An antibody Fv against a PTS EIIB domain

The target was a PTS EIIB type-3 domain-containing protein from Bacillota, a member of a family that transfers phosphate during bacterial sugar uptake.

Target sequence: MKILILCATGTSSNIVVESVKKAVGDLNIKIAAKGIEEIEDNVESCDLILLGPQIKYKLETVQKVVEDKNIPVGIIDSMDYGLCRGEEILNKAIQLISLFKGE

Starting antibody Fv: VH: EVQLVQSGAEVKKPGESLKISCKGSGYSFTVAAIGWVRQMPGKGLEWMGDILTGKGATTYSEKFKVQVTISADKSISTAYLQWSSLKASDTAMYYCARALPNVFKPYLRYYDYWGQGTLVTVSS VL: DIVMTQTPLSLSVTPGQPASISCRSSQSVLDSDGDNWLHWYLQKPGQSPQLLIYKASNRDSGVPDRFSGSGSGTDFTLKISRVEAEDVGVYYCSQGIQDPITFGQGTKVEIK

This is the structural model for those sequences.
Amino acid sequence: MKILILCATGTSSNIVVESVKKAVGDLNIKIAAKGIEEIEDNVESCDLILLGPQIKYKLETVQKVVEDKNIPVGIIDSMDYGLCRGEEILNKAIQLISLFKGE
Amino acid sequence: EVQLVQSGAEVKKPGESLKISCKGSGYSFTVAAIGWVRQMPGKGLEWMGDILTGKGATTYSEKFKVQVTISADKSISTAYLQWSSLKASDTAMYYCARALPNVFKPYLRYYDYWGQGTLVTVSS
Amino acid sequence: DIVMTQTPLSLSVTPGQPASISCRSSQSVLDSDGDNWLHWYLQKPGQSPQLLIYKASNRDSGVPDRFSGSGSGTDFTLKISRVEAEDVGVYYCSQGIQDPITFGQGTKVEIK
């Protein structure tokens, strides 16, 4: 499973993203973090897109970009993001993606 | 171009079964929700329920929960609304509509594309 | 269930004049992220509903800028700055914050 996290600044090294990567542990999950402007180059084999809350207003734009690619899009909760709750973000993503992708 | 195309008008008798369809095209069907909305003649809009078309998870308005079944066949990008036994009071226009949810809050919705409607007439 | 109450239920407007429709919800439609899940739909005569405004103030693609939405929490307004003949129909507000999704009674807009 590949999760793409989109952020306002395009940084791949922000502390929230690192907390999510740490929470992955031994799970077979790949986390990539990119700026919103890099979306088209990074959606191949992507299973889920998560937006940082600072760019939540881009939800509809991102949904339109991937509308034909079978990629669900979500917005990271602003409290989880602000408190660097990487495990909570990851657990919610795993739980909720099953509602949009079949077994 | 996103389109929702519904099955044609139906004229039925009380007690008959019916399954009407809503085919989505121009988008990935499985990342969306399809809702069903009833409009009785001369009346407003009533939400009946919807389906997350990827896993087939359904939610119903309590009013309609035992009266209809909402389903989908993702292999042909089609959602369904089904009655096992129609009543004259089921005479209405039925719309399907699409939502693209935020994965983390899939219960938050607005419907951005609507089907053309299916008129169901049940005459006693 | 969240009850959506629209006023007026009928509105007759001289072409080129403004129109305003009010929508009140029985509970707040504001989510934890600060978005108001209040939407406006137009059903033109003989047509299916179409989205005009989502999340209180965002125009859907292709909706003319003479349409604007405002409000927060429980009180919302749709404004048409200059009504045109193509704007006739029934306007519905709707909440999308919780099940069951509910609609206002509708406001029929006509040209005088």

Residues are numbered sequentially along each chain. The site centred on a target strand, V73 to I75. A largely polar helix bearing K56, E60 and Q63 led into that strand through the loop from E67 to P72, and nearby lay a mostly hydrophobic surface formed by L48, L50 and the helix bearing K92, L96 and F100. The heavy chain made most of the contacts, while the light chain met target K56 and E60. All structures and binding effects described here came from computation, not measurement.

The first design carried heavy-chain P101A, in CDR-H3, and what followed was a decline in predicted binding. Alanine kept the backbone hydrogen bond to target Q63 but lost the proline's contact with target F100, and the neighbouring heavy-chain L100 lost its own bond to Q63. The rigid proline ring probably helped to hold this stretch of backbone in place.

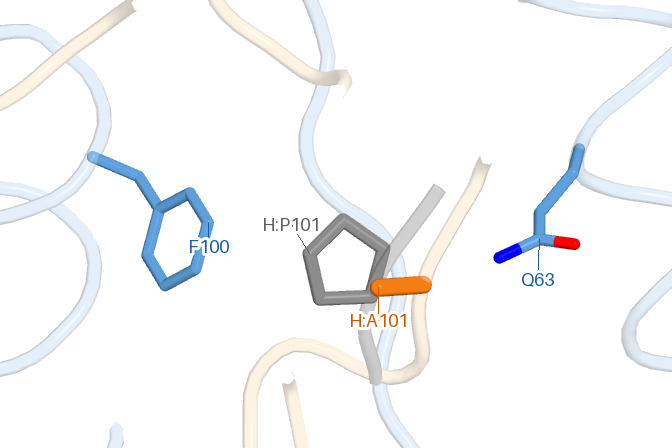
Heavy-chain P101A beside target Q63 and F100, with the old side chain in gray, the new one in orange and target residues in blue. Throughout, dashed lines are the polar contacts of just the one model drawn; some don't hold up in repeat predictions, and the text doesn't count them.

For heavy-chain L100Y, also made in the starting design, the prediction was worse binding. Like leucine, tyrosine lay against target Q63 and bonded to it through the backbone. It also reached target E67 and formed a hydrogen bond to the backbone of I71. These added contacts did not explain the decline.

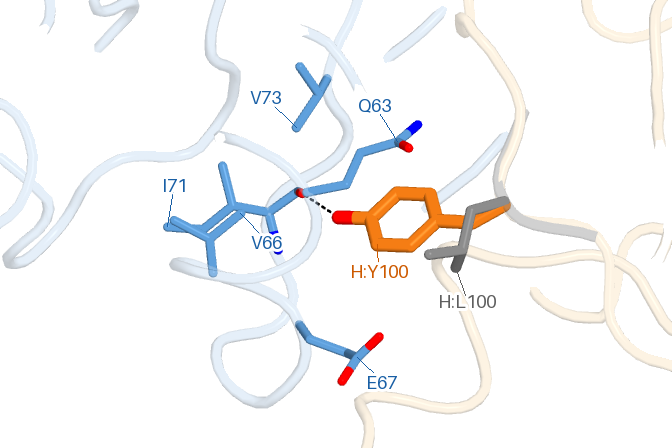
Heavy-chain L100Y with target Q63, V66, E67, I71 and V73.

With heavy-chain L52F, N102H and F104R together, the antibody was predicted to bind far less readily, and it could not be placed reliably on the target. In the starting design, L52 in CDR-H2 had touched target L99 and F100, N102 had bonded to the backbone of target I75, and F104 had nestled among target L50, I75, I76, K92, A93 and L96. A charged arginine would plausibly suit that greasy pocket poorly, but the effects of the three mutations could not be separated.

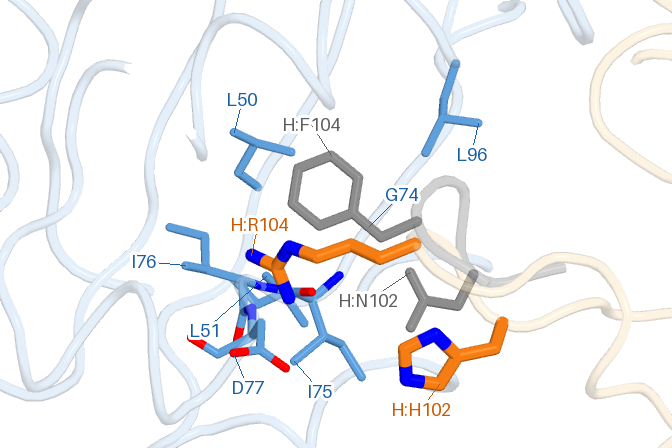
Heavy-chain F104R and N102H, laid onto the earlier design's pose, with target L50, G74, I75, I76 and L96.

For predicted binding, the combination of heavy-chain G26N, G54I and K55L was highly beneficial. Position 26, in CDR-H1, only grazed target E67 before and after. In CDR-H2, isoleucine settled against target L96 and F100, where glycine had offered almost no contact. Leucine gave up the lysine's salt bridge to target E103 and its backbone bond to L99. Heavy-chain L52 also left the target, while heavy-chain T30 and V31 gained contact with target F100. Better hydrophobic cover around that ring may have outweighed the lost polar bonds, although no single mutation could be credited. All three were carried forward in what became the best design so far.

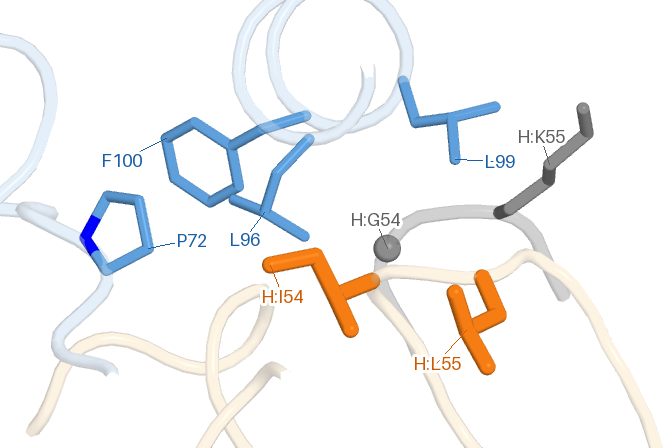
Heavy-chain G54I and K55L with target P72, L96, L99 and F100, the old binder laid onto the new pose.

When heavy-chain L100I was made in this new background, computed binding fell steeply. Leucine had rested against target Q63, with a backbone hydrogen bond to it, whereas the isomer yielded no dependable model of the complex. Since the two are about equally hydrophobic, side-chain shape seemed to matter here.

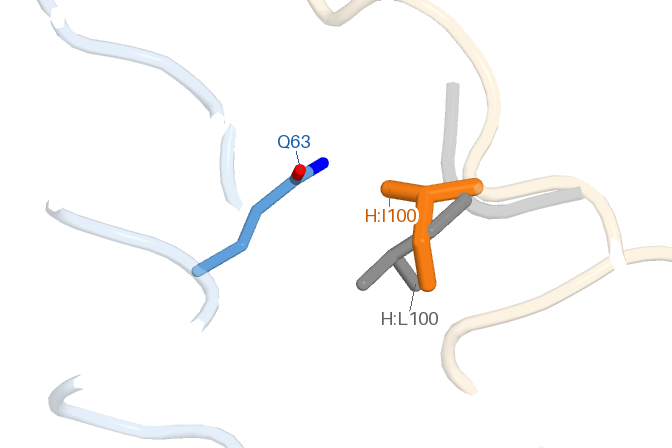
Heavy-chain L100I, laid onto the earlier design's pose, beside target Q63.

Introducing heavy-chain N102S, F104L and Y110G brought a large decline in predicted binding and left the binding mode uncertain. Each mutation shrank a CDR-H3 side chain that had engaged the target: N102 at the backbone of target I75, F104 in the pocket by target L50 and L96, and Y110 through a hydrogen bond to target E60. Any or all of them could have been responsible.

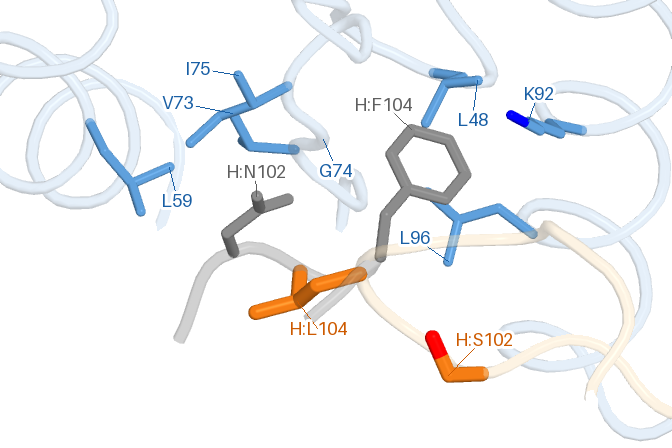
Heavy-chain F104L and N102S with target L48, V73, G74, I75, K92 and L96.

For heavy-chain T30N, in CDR-H1, the prediction was better binding. Asparagine stayed against target F100 but lost the threonine's hydrogen bond to target N70, and heavy-chain Y27 drew back from target E67. The contacts offered no reason for the gain. T30N was kept in the best design so far.

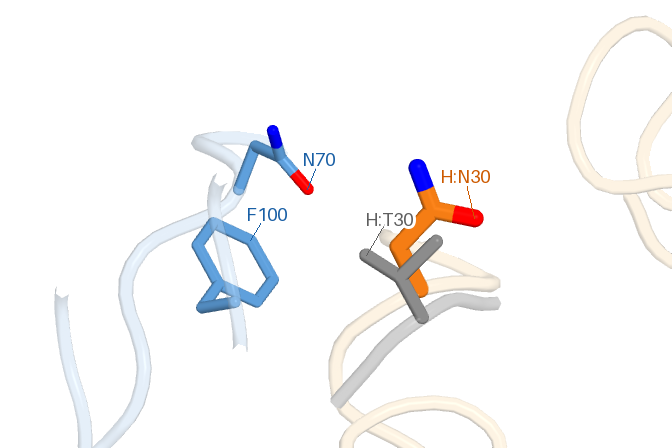
Heavy-chain T30N with target N70 and F100.

Given heavy-chain N102T, the antibody was expected to bind much less readily, and no trustworthy complex emerged. Asparagine had lain along target G74 and I75, hydrogen bonding to the I75 backbone. Threonine is also polar, but it is shorter and branches close to the main chain, so it probably could not reproduce that fit.

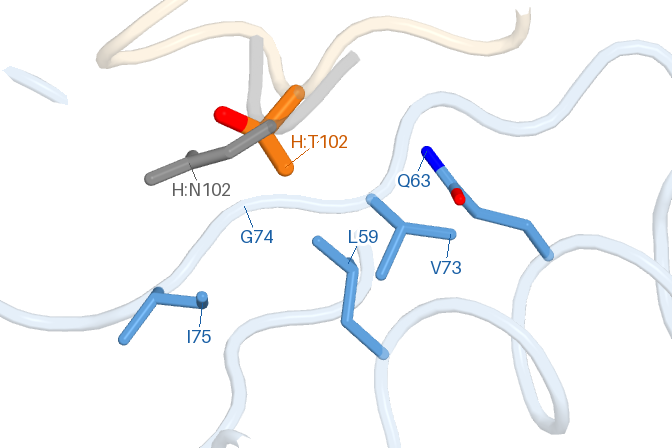
Heavy-chain N102T with target L59, Q63, V73, G74 and I75.

For modelled binding, heavy-chain Y113W was essentially inconsequential. Tyrosine, at the end of CDR-H3, had only brushed target K64, and tryptophan made no lasting contact, although heavy-chain Y27 returned to target E67. The position seemed too peripheral for ring size to count, and the mutation was not kept.

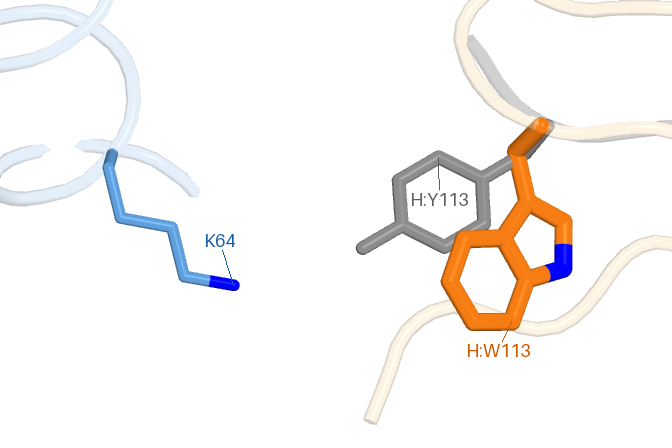
Heavy-chain Y113W near target K64.

When heavy-chain Y27F was made, predicted binding stayed about where it was. The CDR-H1 tyrosine had skimmed target E67 and D68, and phenylalanine skimmed E67 alone. The hydroxyl apparently contributed little, and the best design so far retained its tyrosine.

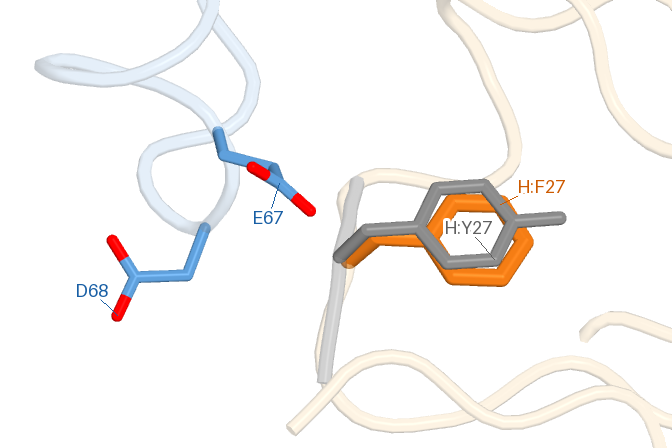
Heavy-chain Y27F with target E67 and D68.

Introducing heavy-chain N26Q, V31I and L100T gave a sharp decline in computed binding. Glutamine remained at the fringe of target E67. Isoleucine kept the valine's contacts with target P72 and F100 but exchanged N70 for I71, and threonine preserved the leucine's interactions with target Q63. Such modest shifts did not account for the loss. The earlier results at heavy-chain position 100 cast suspicion on L100T, but this design did not isolate it.

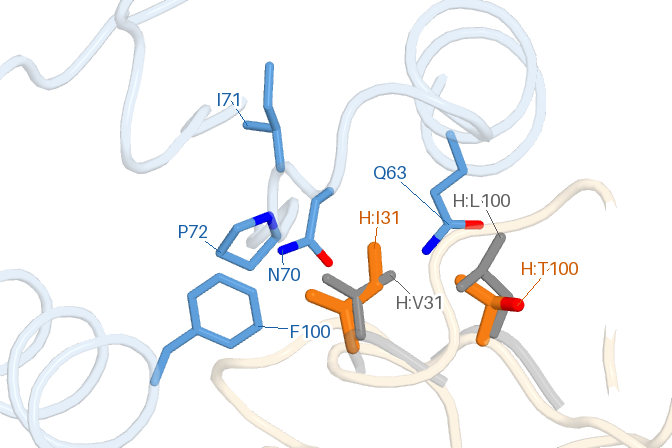
Heavy-chain V31I and L100T with target Q63, N70, I71, P72 and F100.

For heavy-chain L100N alone, the prediction was far worse binding. Where leucine had sat against target Q63, asparagine gave no reliable arrangement to inspect. It resembles leucine in outline but is polar. Taken with the tyrosine and isoleucine results, this suggested that the position depended on leucine's size, shape and nonpolar character together.

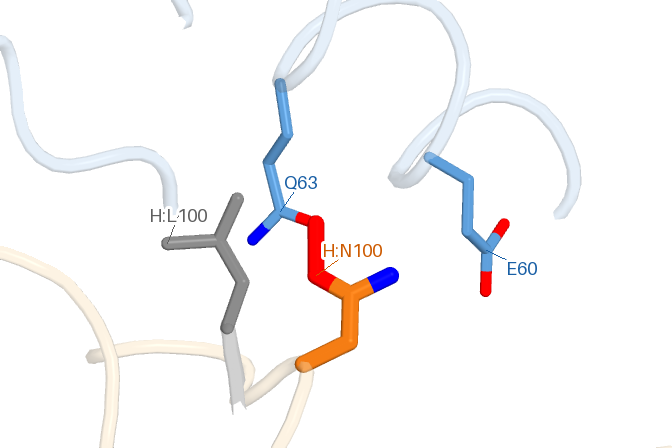
Heavy-chain L100N with target E60 and Q63.

With heavy-chain S28V, the antibody was predicted to bind far less readily. The CDR-H1 serine had formed hydrogen bonds to the backbone of target E67, K69 and N70. Valine kept the main-chain bond to E67 and lay against target D68, K69 and N70, but it had no hydroxyl to offer. Covering the loop's polar groups without bonding to them was the likely cost, and a new salt bridge between heavy-chain K74 and target E103 did not make up for it.

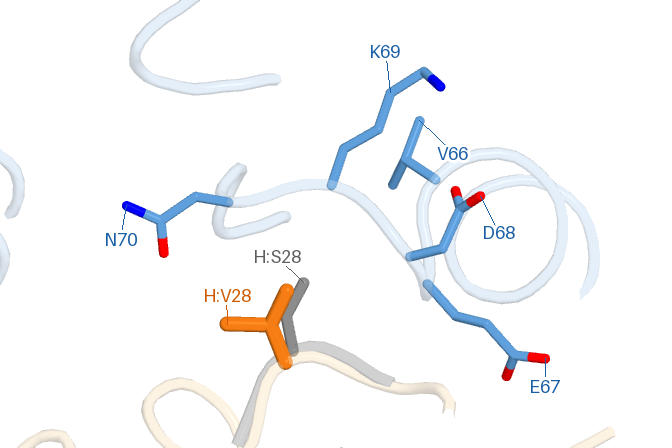
Heavy-chain S28V with target residues V66 to N70.

For predicted binding, heavy-chain N102L was very harmful, and the antibody's position on the target became uncertain. Leucine is close to asparagine in size, but its side chain cannot hydrogen bond to the backbone of target I75. Every replacement tried here had removed the amide and accompanied a large loss, which pointed to a need for both its polarity and its geometry.

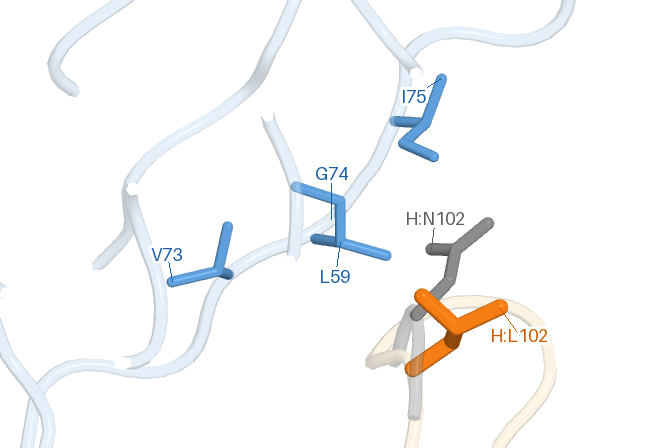
Heavy-chain N102L with target L59, V73, G74 and I75.

When heavy-chain F104W was made, predicted binding went up. In the best design so far, phenylalanine had contacted target L50, G74, K92 and L96. Tryptophan left G74, kept the others, extended to target I75, I76, D77, I89 and A93, and added a backbone hydrogen bond to K92. Nearby, heavy-chain V31 gained target I71 and heavy-chain I54 gained target P72, while heavy-chain V103 lost target L96. The larger ring probably filled the pocket more completely, enough to offset a new approach of like charges between light-chain D33 and target D77. The mutation was carried forward.

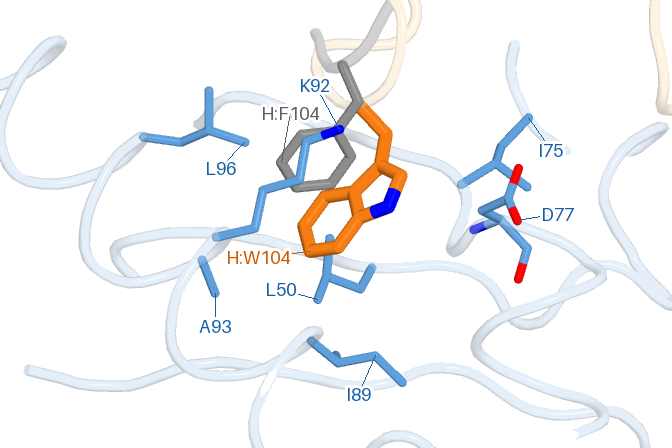
Heavy-chain F104W with target L50, I75, D77, I89, K92, A93 and L96.

Introducing light-chain S32V, in CDR-L1, produced no real shift in computed binding. Neither serine nor valine held a persistent contact with the target, which presumably explained the indifference. The mutation was not retained.

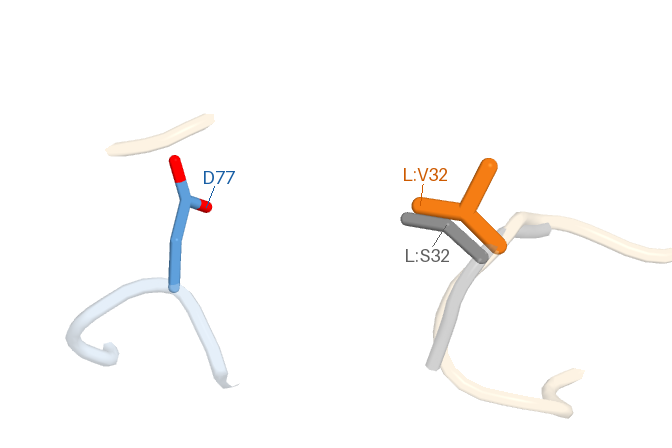
Light-chain S32V with target D77.

For heavy-chain W104D, the prediction was far worse binding, with no credible bound structure. Aspartate replaced the broad ring that had spanned the pocket from target L50 to L96 with a small charged group, costly to bury and close to target D77. Like the designs containing arginine or leucine here, it was consistent with a preference for a large aromatic side chain.

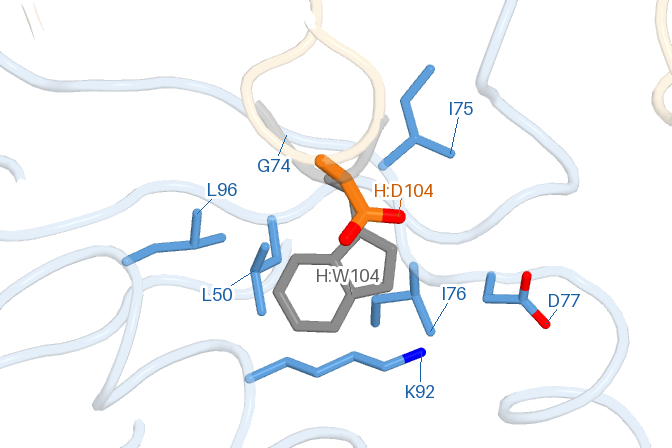
Heavy-chain W104D with target L50, I75, I76, D77, K92 and L96.

The best design overall carried heavy-chain G26N, T30N, G54I, K55L and F104W, with the light chain unchanged. It was predicted to bind far better than the starting antibody, and its interface was modelled with confidence.

Final sequence: VH: EVQLVQSGAEVKKPGESLKISCKGSNYSFNVAAIGWVRQMPGKGLEWMGDILTILGATTYSEKFKVQVTISADKSISTAYLQWSSLKASDTAMYYCARALPNVWKPYLRYYDYWGQGTLVTVSS VL: DIVMTQTPLSLSVTPGQPASISCRSSQSVLDSDGDNWLHWYLQKPGQSPQLLIYKASNRDSGVPDRFSGSGSGTDFTLKISRVEAEDVGVYYCSQGIQDPITFGQGTKVEIK

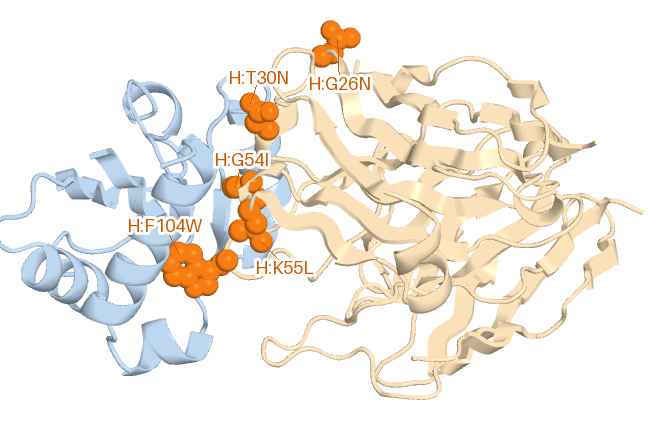
The whole final complex, with the target in pale blue, the binder in pale orange and the side chains that differ from the start as orange spheres.

On this target, the predictions favored a heavy-chain CDR-H3 fitted closely to the strand and its adjoining pocket. That meant leucine at 100 and proline at 101 beside target Q63, asparagine at 102 for the backbone of target I75, and a large aromatic residue at 104, with tryptophan the best of those tried. Elsewhere on the heavy chain they favored serine at 28 for the backbone of the target loop, asparagine at 30 and, as part of a group of mutations, isoleucine at 54 against target P72 and F100. The modelled interface also included a backbone pairing of heavy-chain V103 with target V73 and salt bridges from light-chain D35 and K55 to target K56 and E60, respectively, although those binder positions were never varied.

The predictions tolerated the substitutions tried at heavy-chain 27 and 113 and light-chain 32. They argued against putting charge in the pocket, replacing backbone-binding polar side chains with hydrophobic ones, and making even conservative-looking exchanges at heavy-chain positions 100 to 102.